# Nanobody substitutions against a Streptomyces STAS domain

The target, a STAS domain-containing protein from Streptomyces, had this sequence: MGTRIALSPGGRAATLTVDSDIDDRARPGIESAAARLPFTVRYLTLDLARVDFVDSSLLHVLRTVDLSVSGRGGLLRVRGLRPQPSRLLTLAADLWPEARWQAYAATAGSN

The starting nanobody had this one: QVQLQESGGGLVQPGGSLRLSCAASGTNVKLTIMGWYRQAPGKERELVASIAGDIAIKYAESVEGRFTISRDNVKNTLYLQMNSLKPEDTAMYYCRDFLRDSWGQGTQVTVSS

Modelled complex:
Amino acid sequence: MGTRIALSPGGRAATLTVDSDIDDRARPGIESAAARLPFTVRYLTLDLARVDFVDSSLLHVLRTVDLSVSGRGGLLRVRGLRPQPSRLLTLAADLWPEARWQAYAATAGSN
Amino acid sequence: QVQLQESGGGLVQPGGSLRLSCAASGTNVKLTIMGWYRQAPGKERELVASIAGDIAIKYAESVEGRFTISRDNVKNTLYLQMNSLKPEDTAMYYCRDFLRDSWGQGTQVTVSS
């Protein structure tokens, strides 16, 4: 199983844990899990601590999940970036500095 | 193993157009971060345009409005449509897969009267 959801007591926070590479095969499951979150969830953590490899599918996942969460007034953060996923986000932030990629990379690096 | 092969360069008059192609194998242009660089004689290689899936596109200021980056996912090919070409666009043009850190061999574009 590549994606798991854990809800806080009270249901206001959730952690979506990914246990697989993030590529086009994993993307639908991750996005679907985020879309099925209870509307009470205000704080979503995307936990990538067990993800060794990502392609540009990570950028799609982040945009889709962030839009879903922020559309209900919530906030998304990323946790546990390994070296290769961190390099991808840093590359994206360098190439597209106006986008949110730097924010995700900075947040994950603080953990 | 990634292989990138550029084509479509040539000699063109100022104001003309060219379309560059970068045929890719060993990588999926839809799922990676791709770009076009150019290097004029005596200058450093510079990024001209970049694309990540259908998420993001960016152009160097010097080419914005004149050049268009795109891709064909079926042919697994990256394109650079270059319109309103100027002599200062003369350079060797390279495609790059940023995630695989792979480069093509380059294709020469010469804009001269």

The site combined helical target residues, including Ser56, Leu59, His60, Arg63, Leu88, Leu91, Leu95 and Trp101, with the loop residues Asp24, Asp55 and Trp96. Nanobody numbering ran sequentially, without an antibody scheme.

Every structure and binding effect below came from computation rather than experiment. Each trial was built on and compared with the reference, the best design up to that point.

## Contacts across the three CDRs

Trial 1 put isoleucine in place of Leu31 and glutamine in place of Ile33. Leu31 had lain against target Asp24 and Asp55 while its backbone hydrogen-bonded to Ser56, and Ile33 had rested on target Leu91 and Trp96. With both substitutions, the predicted complex was much weaker. No reliable pose emerged, so the cause was uncertain, though polar glutamine may have suited that greasy patch poorly.

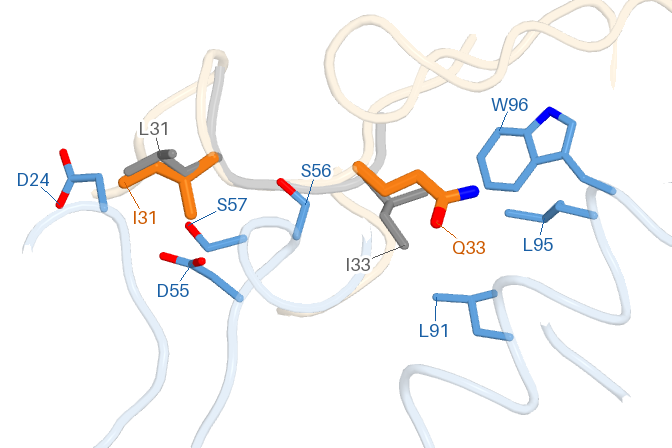
Ile31 and Gln33, laid onto the earlier pose near target Asp24, Ser56, Leu91 and Trp96, with old side chains gray, new ones orange and target residues blue. The close-ups each come from a single predicted structure, whose polar contacts are dashed; a bond that most other predictions lack is treated as absent in the text.

Trial 2 put isoleucine in place of Ala56, which had sat on target Trp96. This was likely a setback for binding. Ile56 also reached target Leu59, His60 and Trp101, and nanobody Lys30 gained a salt bridge to Asp24, but nanobody Ile55 lost its contacts with Leu59 and His60. The larger side chain apparently competed with its neighbor for the same surface.

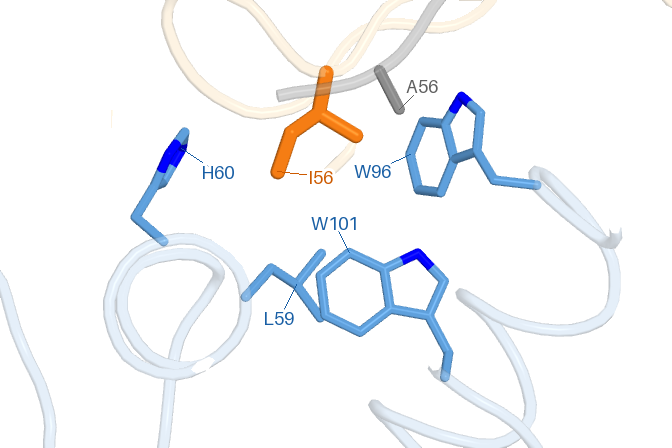
Isoleucine in place of Ala56, with target Leu59, His60, Trp96 and Trp101.

Trial 3 put tyrosine in place of Leu99, which had contacted target Leu88, and isoleucine in place of Arg100, which had grazed target Phe53. Per the model, the pair probably impaired recognition severely. The variant could not be placed with confidence, leaving no contacts to explain why.

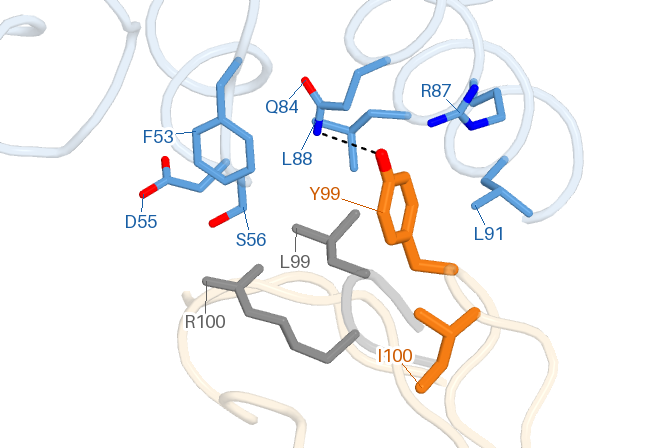
Tyr99 and Ile100 in place of leucine and arginine, with target Phe53, Gln84 and Leu88.

Trial 4 put phenylalanine in place of both Leu99 and Arg100, and methionine in place of Ile57, which had only brushed target Trp96. This variant was predicted to be by far the weaker binder. Phe99 spread over target Phe53, Gln84 and Leu88, Phe100 found no lasting partner, Met57 stayed marginal, and nanobody Lys30 paired with Asp24. These contacts did not explain the loss.

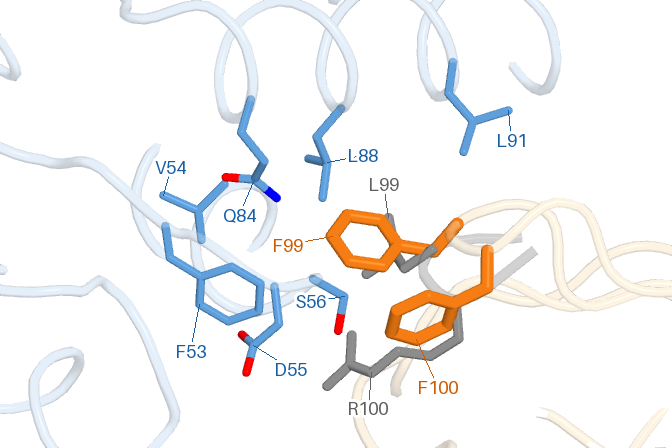
Phenylalanine in place of Leu99 and Arg100, with target Phe53, Gln84 and Leu88.

Trial 5 put glycine in place of Ala56, phenylalanine in place of Ile57 and aspartate in place of Arg100. The first two had met target Trp96, firmly and faintly respectively, and the third had skimmed Phe53. Computed binding was judged far worse. Gly56 and Phe57 hardly reached Trp96, nanobody Ile33 lost it, and Asp100 held no steady contact. Thinner packing around the tryptophan may have contributed.

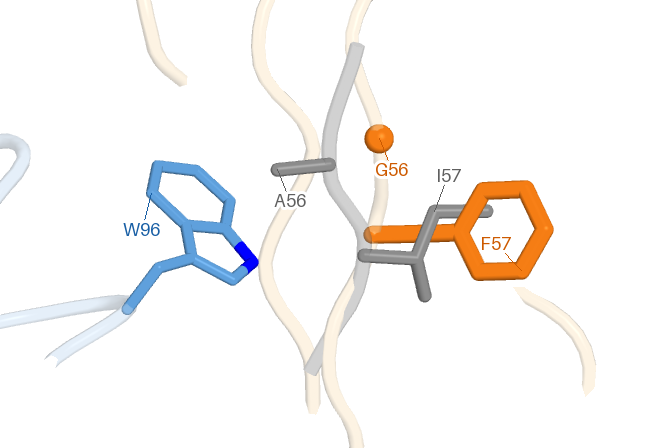
Gly56 and Phe57 in place of alanine and isoleucine, beside target Trp96.

Trial 6 put lysine in place of Leu31, next to target Asp24 and Asp55, and tyrosine in place of Ile33, on target Leu91 and Trp96. Once these were introduced, the modelled complex was much weaker. There was no trustworthy pose. A positive charge near two aspartates evidently did not suffice, and either side chain may have fitted badly.

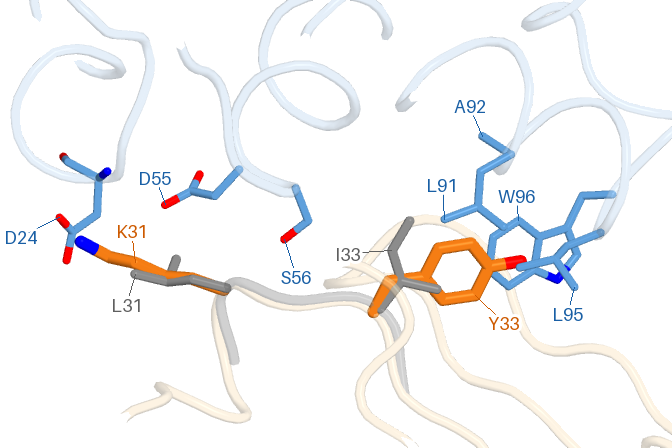
Lys31 and Tyr33, laid onto the earlier pose near target Asp24, Asp55, Leu91 and Trp96.

Trial 7 put glutamate in place of Leu31, beside the same aspartates, and isoleucine in place of Ser50, at the fringe of target Leu95 and Trp96. The pair was likely a major setback. Ile50 settled onto both of those residues, and nanobody Ile57 and Lys58 gained hydrogen bonds there. Nanobody Ile33 exchanged Trp96 for Leu88, and Phe98 lost Leu95. Glu31 kept the bonds to target Ser56 but brought negative charge close to Asp24 and Asp55, making repulsion a plausible contributor.

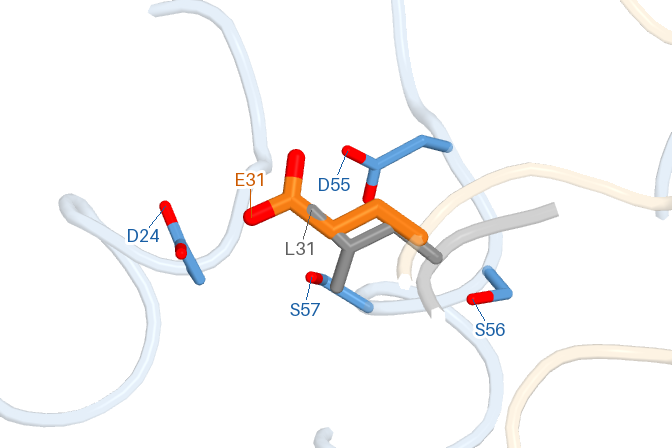
Glutamate in place of Leu31, with target Asp24, Asp55 and Ser56.

## CDR2 and its neighbors

Trial 8 put tryptophan in place of both Ile57 and Lys58. Ile57 had grazed target Trp96, while Lys58 had leaned on it and formed a salt bridge with target Glu98. By the model's account, this probably impaired recognition. Trp57 made a backbone hydrogen bond to target Trp96, and Trp58 still lay against that residue, but the salt bridge was gone. Losing the positive charge or adding so much bulk may have been the cost.

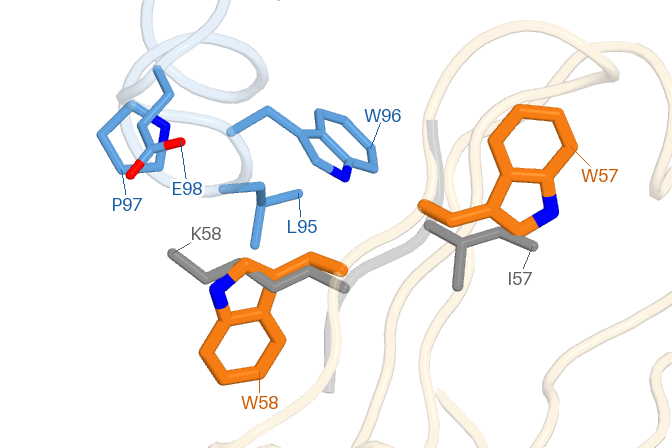
Tryptophan in place of Ile57 and Lys58, with target Trp96 and Glu98.

Trial 9 put leucine in place of Ile55, which had touched target Leu59, His60, Arg63 and Trp101, and isoleucine in place of Leu99, on target Leu88. The variant was predicted to bind neither more strongly nor more weakly. Leu55 kept only Leu59 and His60, while Ile99 added target Phe53 and Asp55, and nanobody Ser50 met Leu95. Gains and losses may have cancelled.

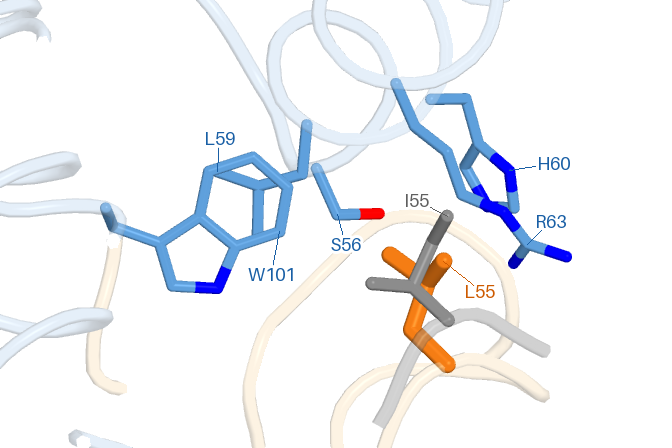
Leucine in place of Ile55, with target Leu59, His60, Arg63 and Trp101.

Trial 10 put arginine in place of Lys58, the partner of target Trp96 and Glu98. Its computed binding was judged better, and it became the reference. Arg58 lay against both Trp96 and Pro97, without the salt bridge. That bridge was thus dispensable, and arginine's flat, charged tip probably covered this loop better than lysine had.

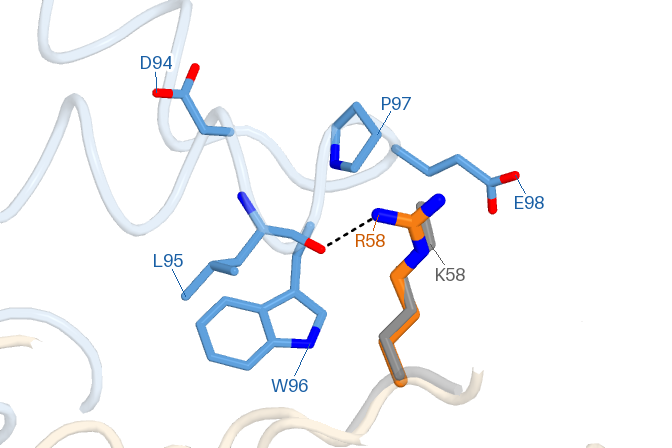
Arginine in place of Lys58, with target Trp96, Pro97 and Glu98.

## Around target Ser56 and Leu88

Trial 11 put glycine in place of Leu31, which had pressed on target Asp24 and Asp55, and serine in place of Thr32, which had brushed target Ser56. With these introduced, the predicted complex was tighter, and both were carried forward. Gly31 gave up the aspartate contacts but kept the backbone hydrogen bonds to Ser56, and Ser32 remained peripheral. Nanobody Ile33 gained target Leu88 as Leu99 lost it, and Ser50 gained Trp96. Removing a greasy side chain from an acidic patch may have helped, although glycine was not tested alone.

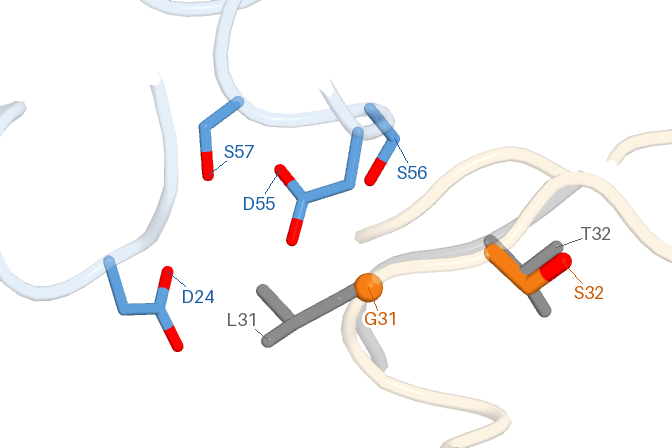
Gly31 and Ser32 in place of leucine and threonine, with target Asp24, Asp55 and Ser56.

Trial 12 put leucine in place of Gly31 and threonine in place of Ser32, both by target Ser56, plus leucine in place of Phe98, which had covered target Leu91 and Leu95. The set was likely a large setback. Leu31 returned to the aspartates, nanobody Lys30 lost a salt bridge to Asp24, and Leu98 reached only Leu95. Undoing the previous gain presumably accounted for part of the drop, and losing the aromatic ring may have deepened it.

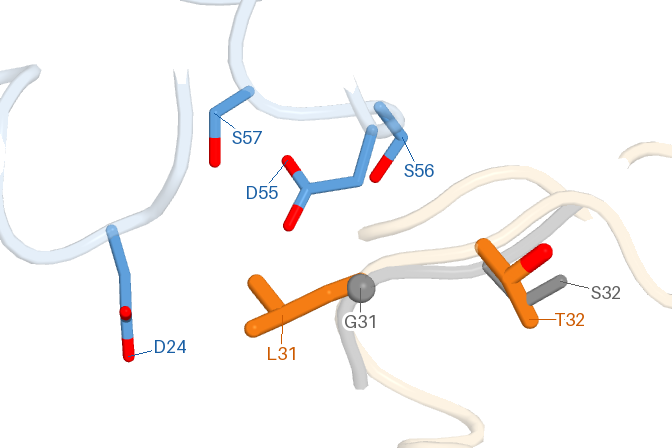
Leu31 and Thr32 in place of glycine and serine, with target Asp24, Asp55 and Ser56.

Trial 13 put tryptophan in place of Ile51, isoleucine in place of Ala56 and alanine in place of Leu99. Ile51 had skimmed target Trp96, Ala56 had rested on it, and Leu99 now lay against target Asp55. In the model, these probably impaired recognition greatly. Trp51 stayed marginal, Ile56 kept Trp96, and Ala99 met target Phe53 and made a backbone hydrogen bond to Gln84. The contacts explained little, though Ile56 had already scored worse alone.

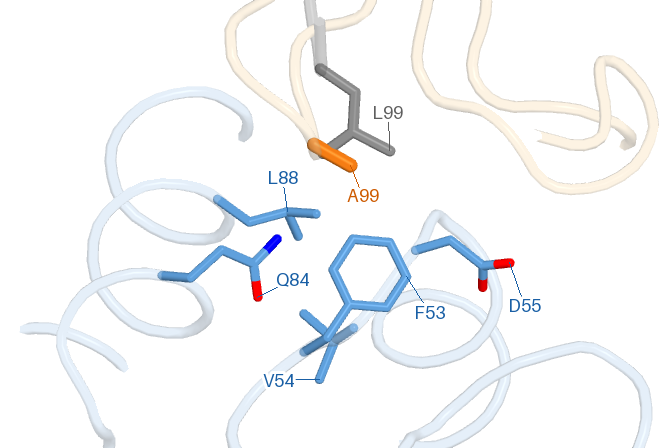
Alanine in place of Leu99, with target Phe53, Asp55 and Gln84.

## The helical face and flanking contacts

Trial 14 put threonine in place of Ile51, valine in place of Ile55 and tyrosine in place of Phe98. These had respectively grazed target Trp96, met Leu59, His60, Arg63 and Trp101, and covered Leu91 and Leu95. The variant was the stronger predicted binder and became the reference. All three positions kept their partners. In addition, the backbone of nanobody Ala52 hydrogen-bonded to target His60, and nanobody Asp54 gained a backbone hydrogen bond and a salt bridge to Arg63. Smaller side chains perhaps let CDR2 settle closer, but no single substitution could be credited.

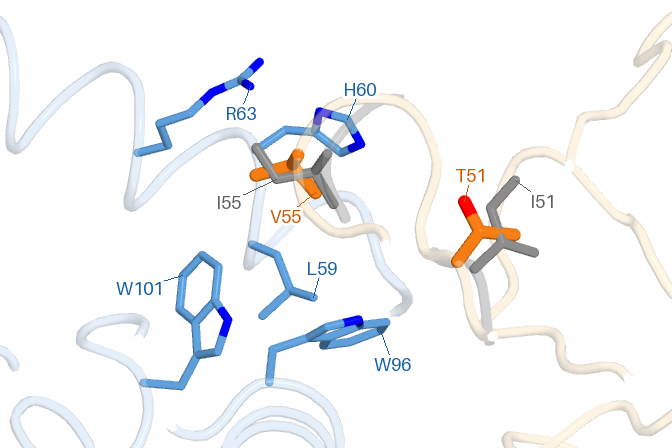
Thr51 and Val55 in place of isoleucines, with target Leu59, His60, Arg63, Trp96 and Trp101.

Trial 15 put threonine in place of Ser32, at the edge of target Ser56, and methionine in place of Leu99, which in this reference touched target Asp55 and Leu88. Computed binding was judged about equivalent, so neither was kept. Nanobody Thr32 and Lys30 gained backbone hydrogen bonds to Ser56, while Met99 kept only Leu88. Nanobody Ser50 and Arg58 lost packing with Trp96 and Pro97 respectively, possibly offsetting the new bonds.

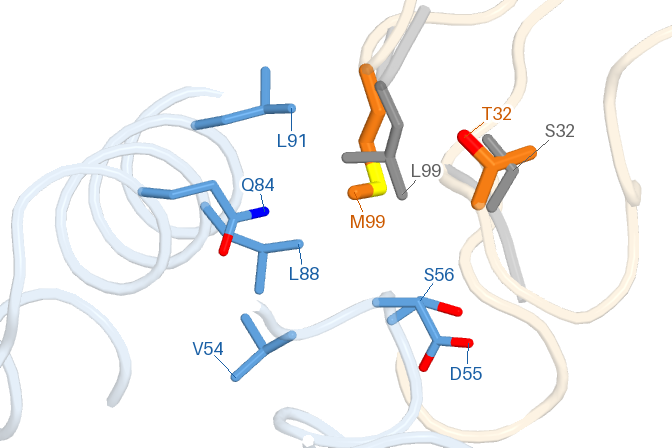
Thr32 and Met99 in place of serine and leucine, with target Asp55, Ser56 and Leu88.

Trial 16 put proline in place of Ala52, which had sat on target Trp96 and bonded through its backbone to His60. With proline introduced, the predicted complex was far weaker. Pro52 touched target Leu59 and Trp96, but the His60 bond vanished, as did the hydrogen bonds from nanobody Ser50 to Trp96 and from the Asp54 backbone to Arg63. Proline's rigid ring and missing amide hydrogen probably disrupted this network.

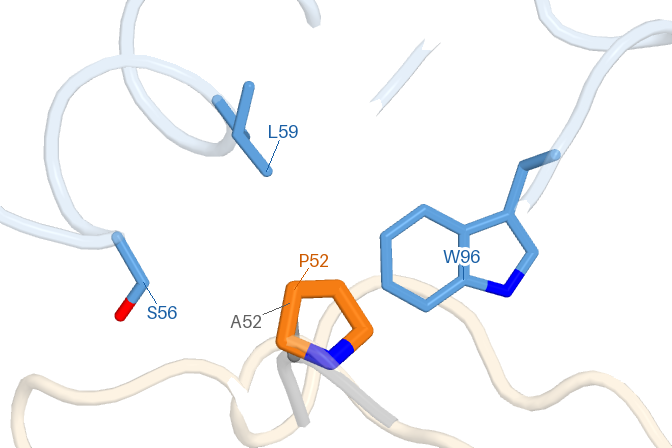
Proline in place of Ala52, with target Ser56, Leu59 and Trp96.

## What this target wanted

The best design came from trial 14 and carried Gly31, Ser32, Thr51, Val55, Arg58 and Tyr98. It had a confident modelled interface and was predicted to bind far better than the start.

Its sequence was: QVQLQESGGGLVQPGGSLRLSCAASGTNVKGSIMGWYRQAPGKERELVASTAGDVAIRYAESVEGRFTISRDNVKNTLYLQMNSLKPEDTAMYYCRDYLRDSWGQGTQVTVSS

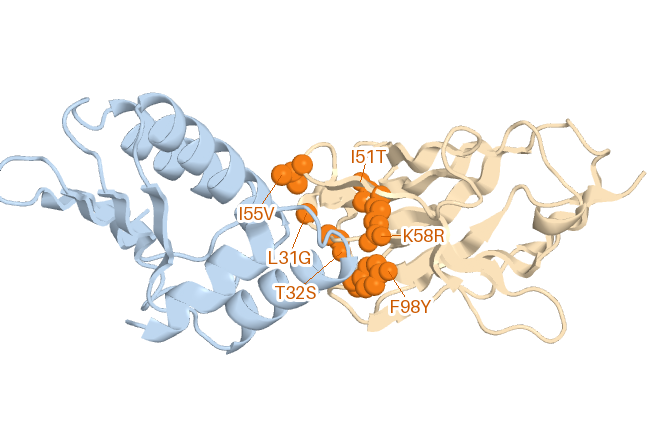
The whole final complex, with the target pale blue, the nanobody pale orange and side chains that differ from the start as orange spheres.

The predictions favored surrounding target Trp96 with compact side chains, namely nanobody Ile33, Ser50, Ala52 and Ala56, along with Arg58 reaching to target Pro97. Against the helical face, they favored a small hydrophobic residue such as valine at nanobody position 55, with Asp54 paired to target Arg63 and the Ala52 backbone bonded to His60.

Over target Leu91 and Leu95, the preferred designs had an aromatic ring at nanobody position 98, while position 99 appeared to tolerate leucine, isoleucine or methionine near target Leu88. At the acidic patch, they had nanobody Lys30 paired with Asp24 and glycine at 31 bonding to target Ser56.

The clearest things to avoid, each tested alone, were proline at nanobody position 52 and the bulk of isoleucine at 56. Evidence from combined substitutions also argued, less firmly, against charge at 31, leucine at 98, aromatics at 99, and replacing Ile33 or Arg100. Extra contacts alone did not reliably improve predicted binding.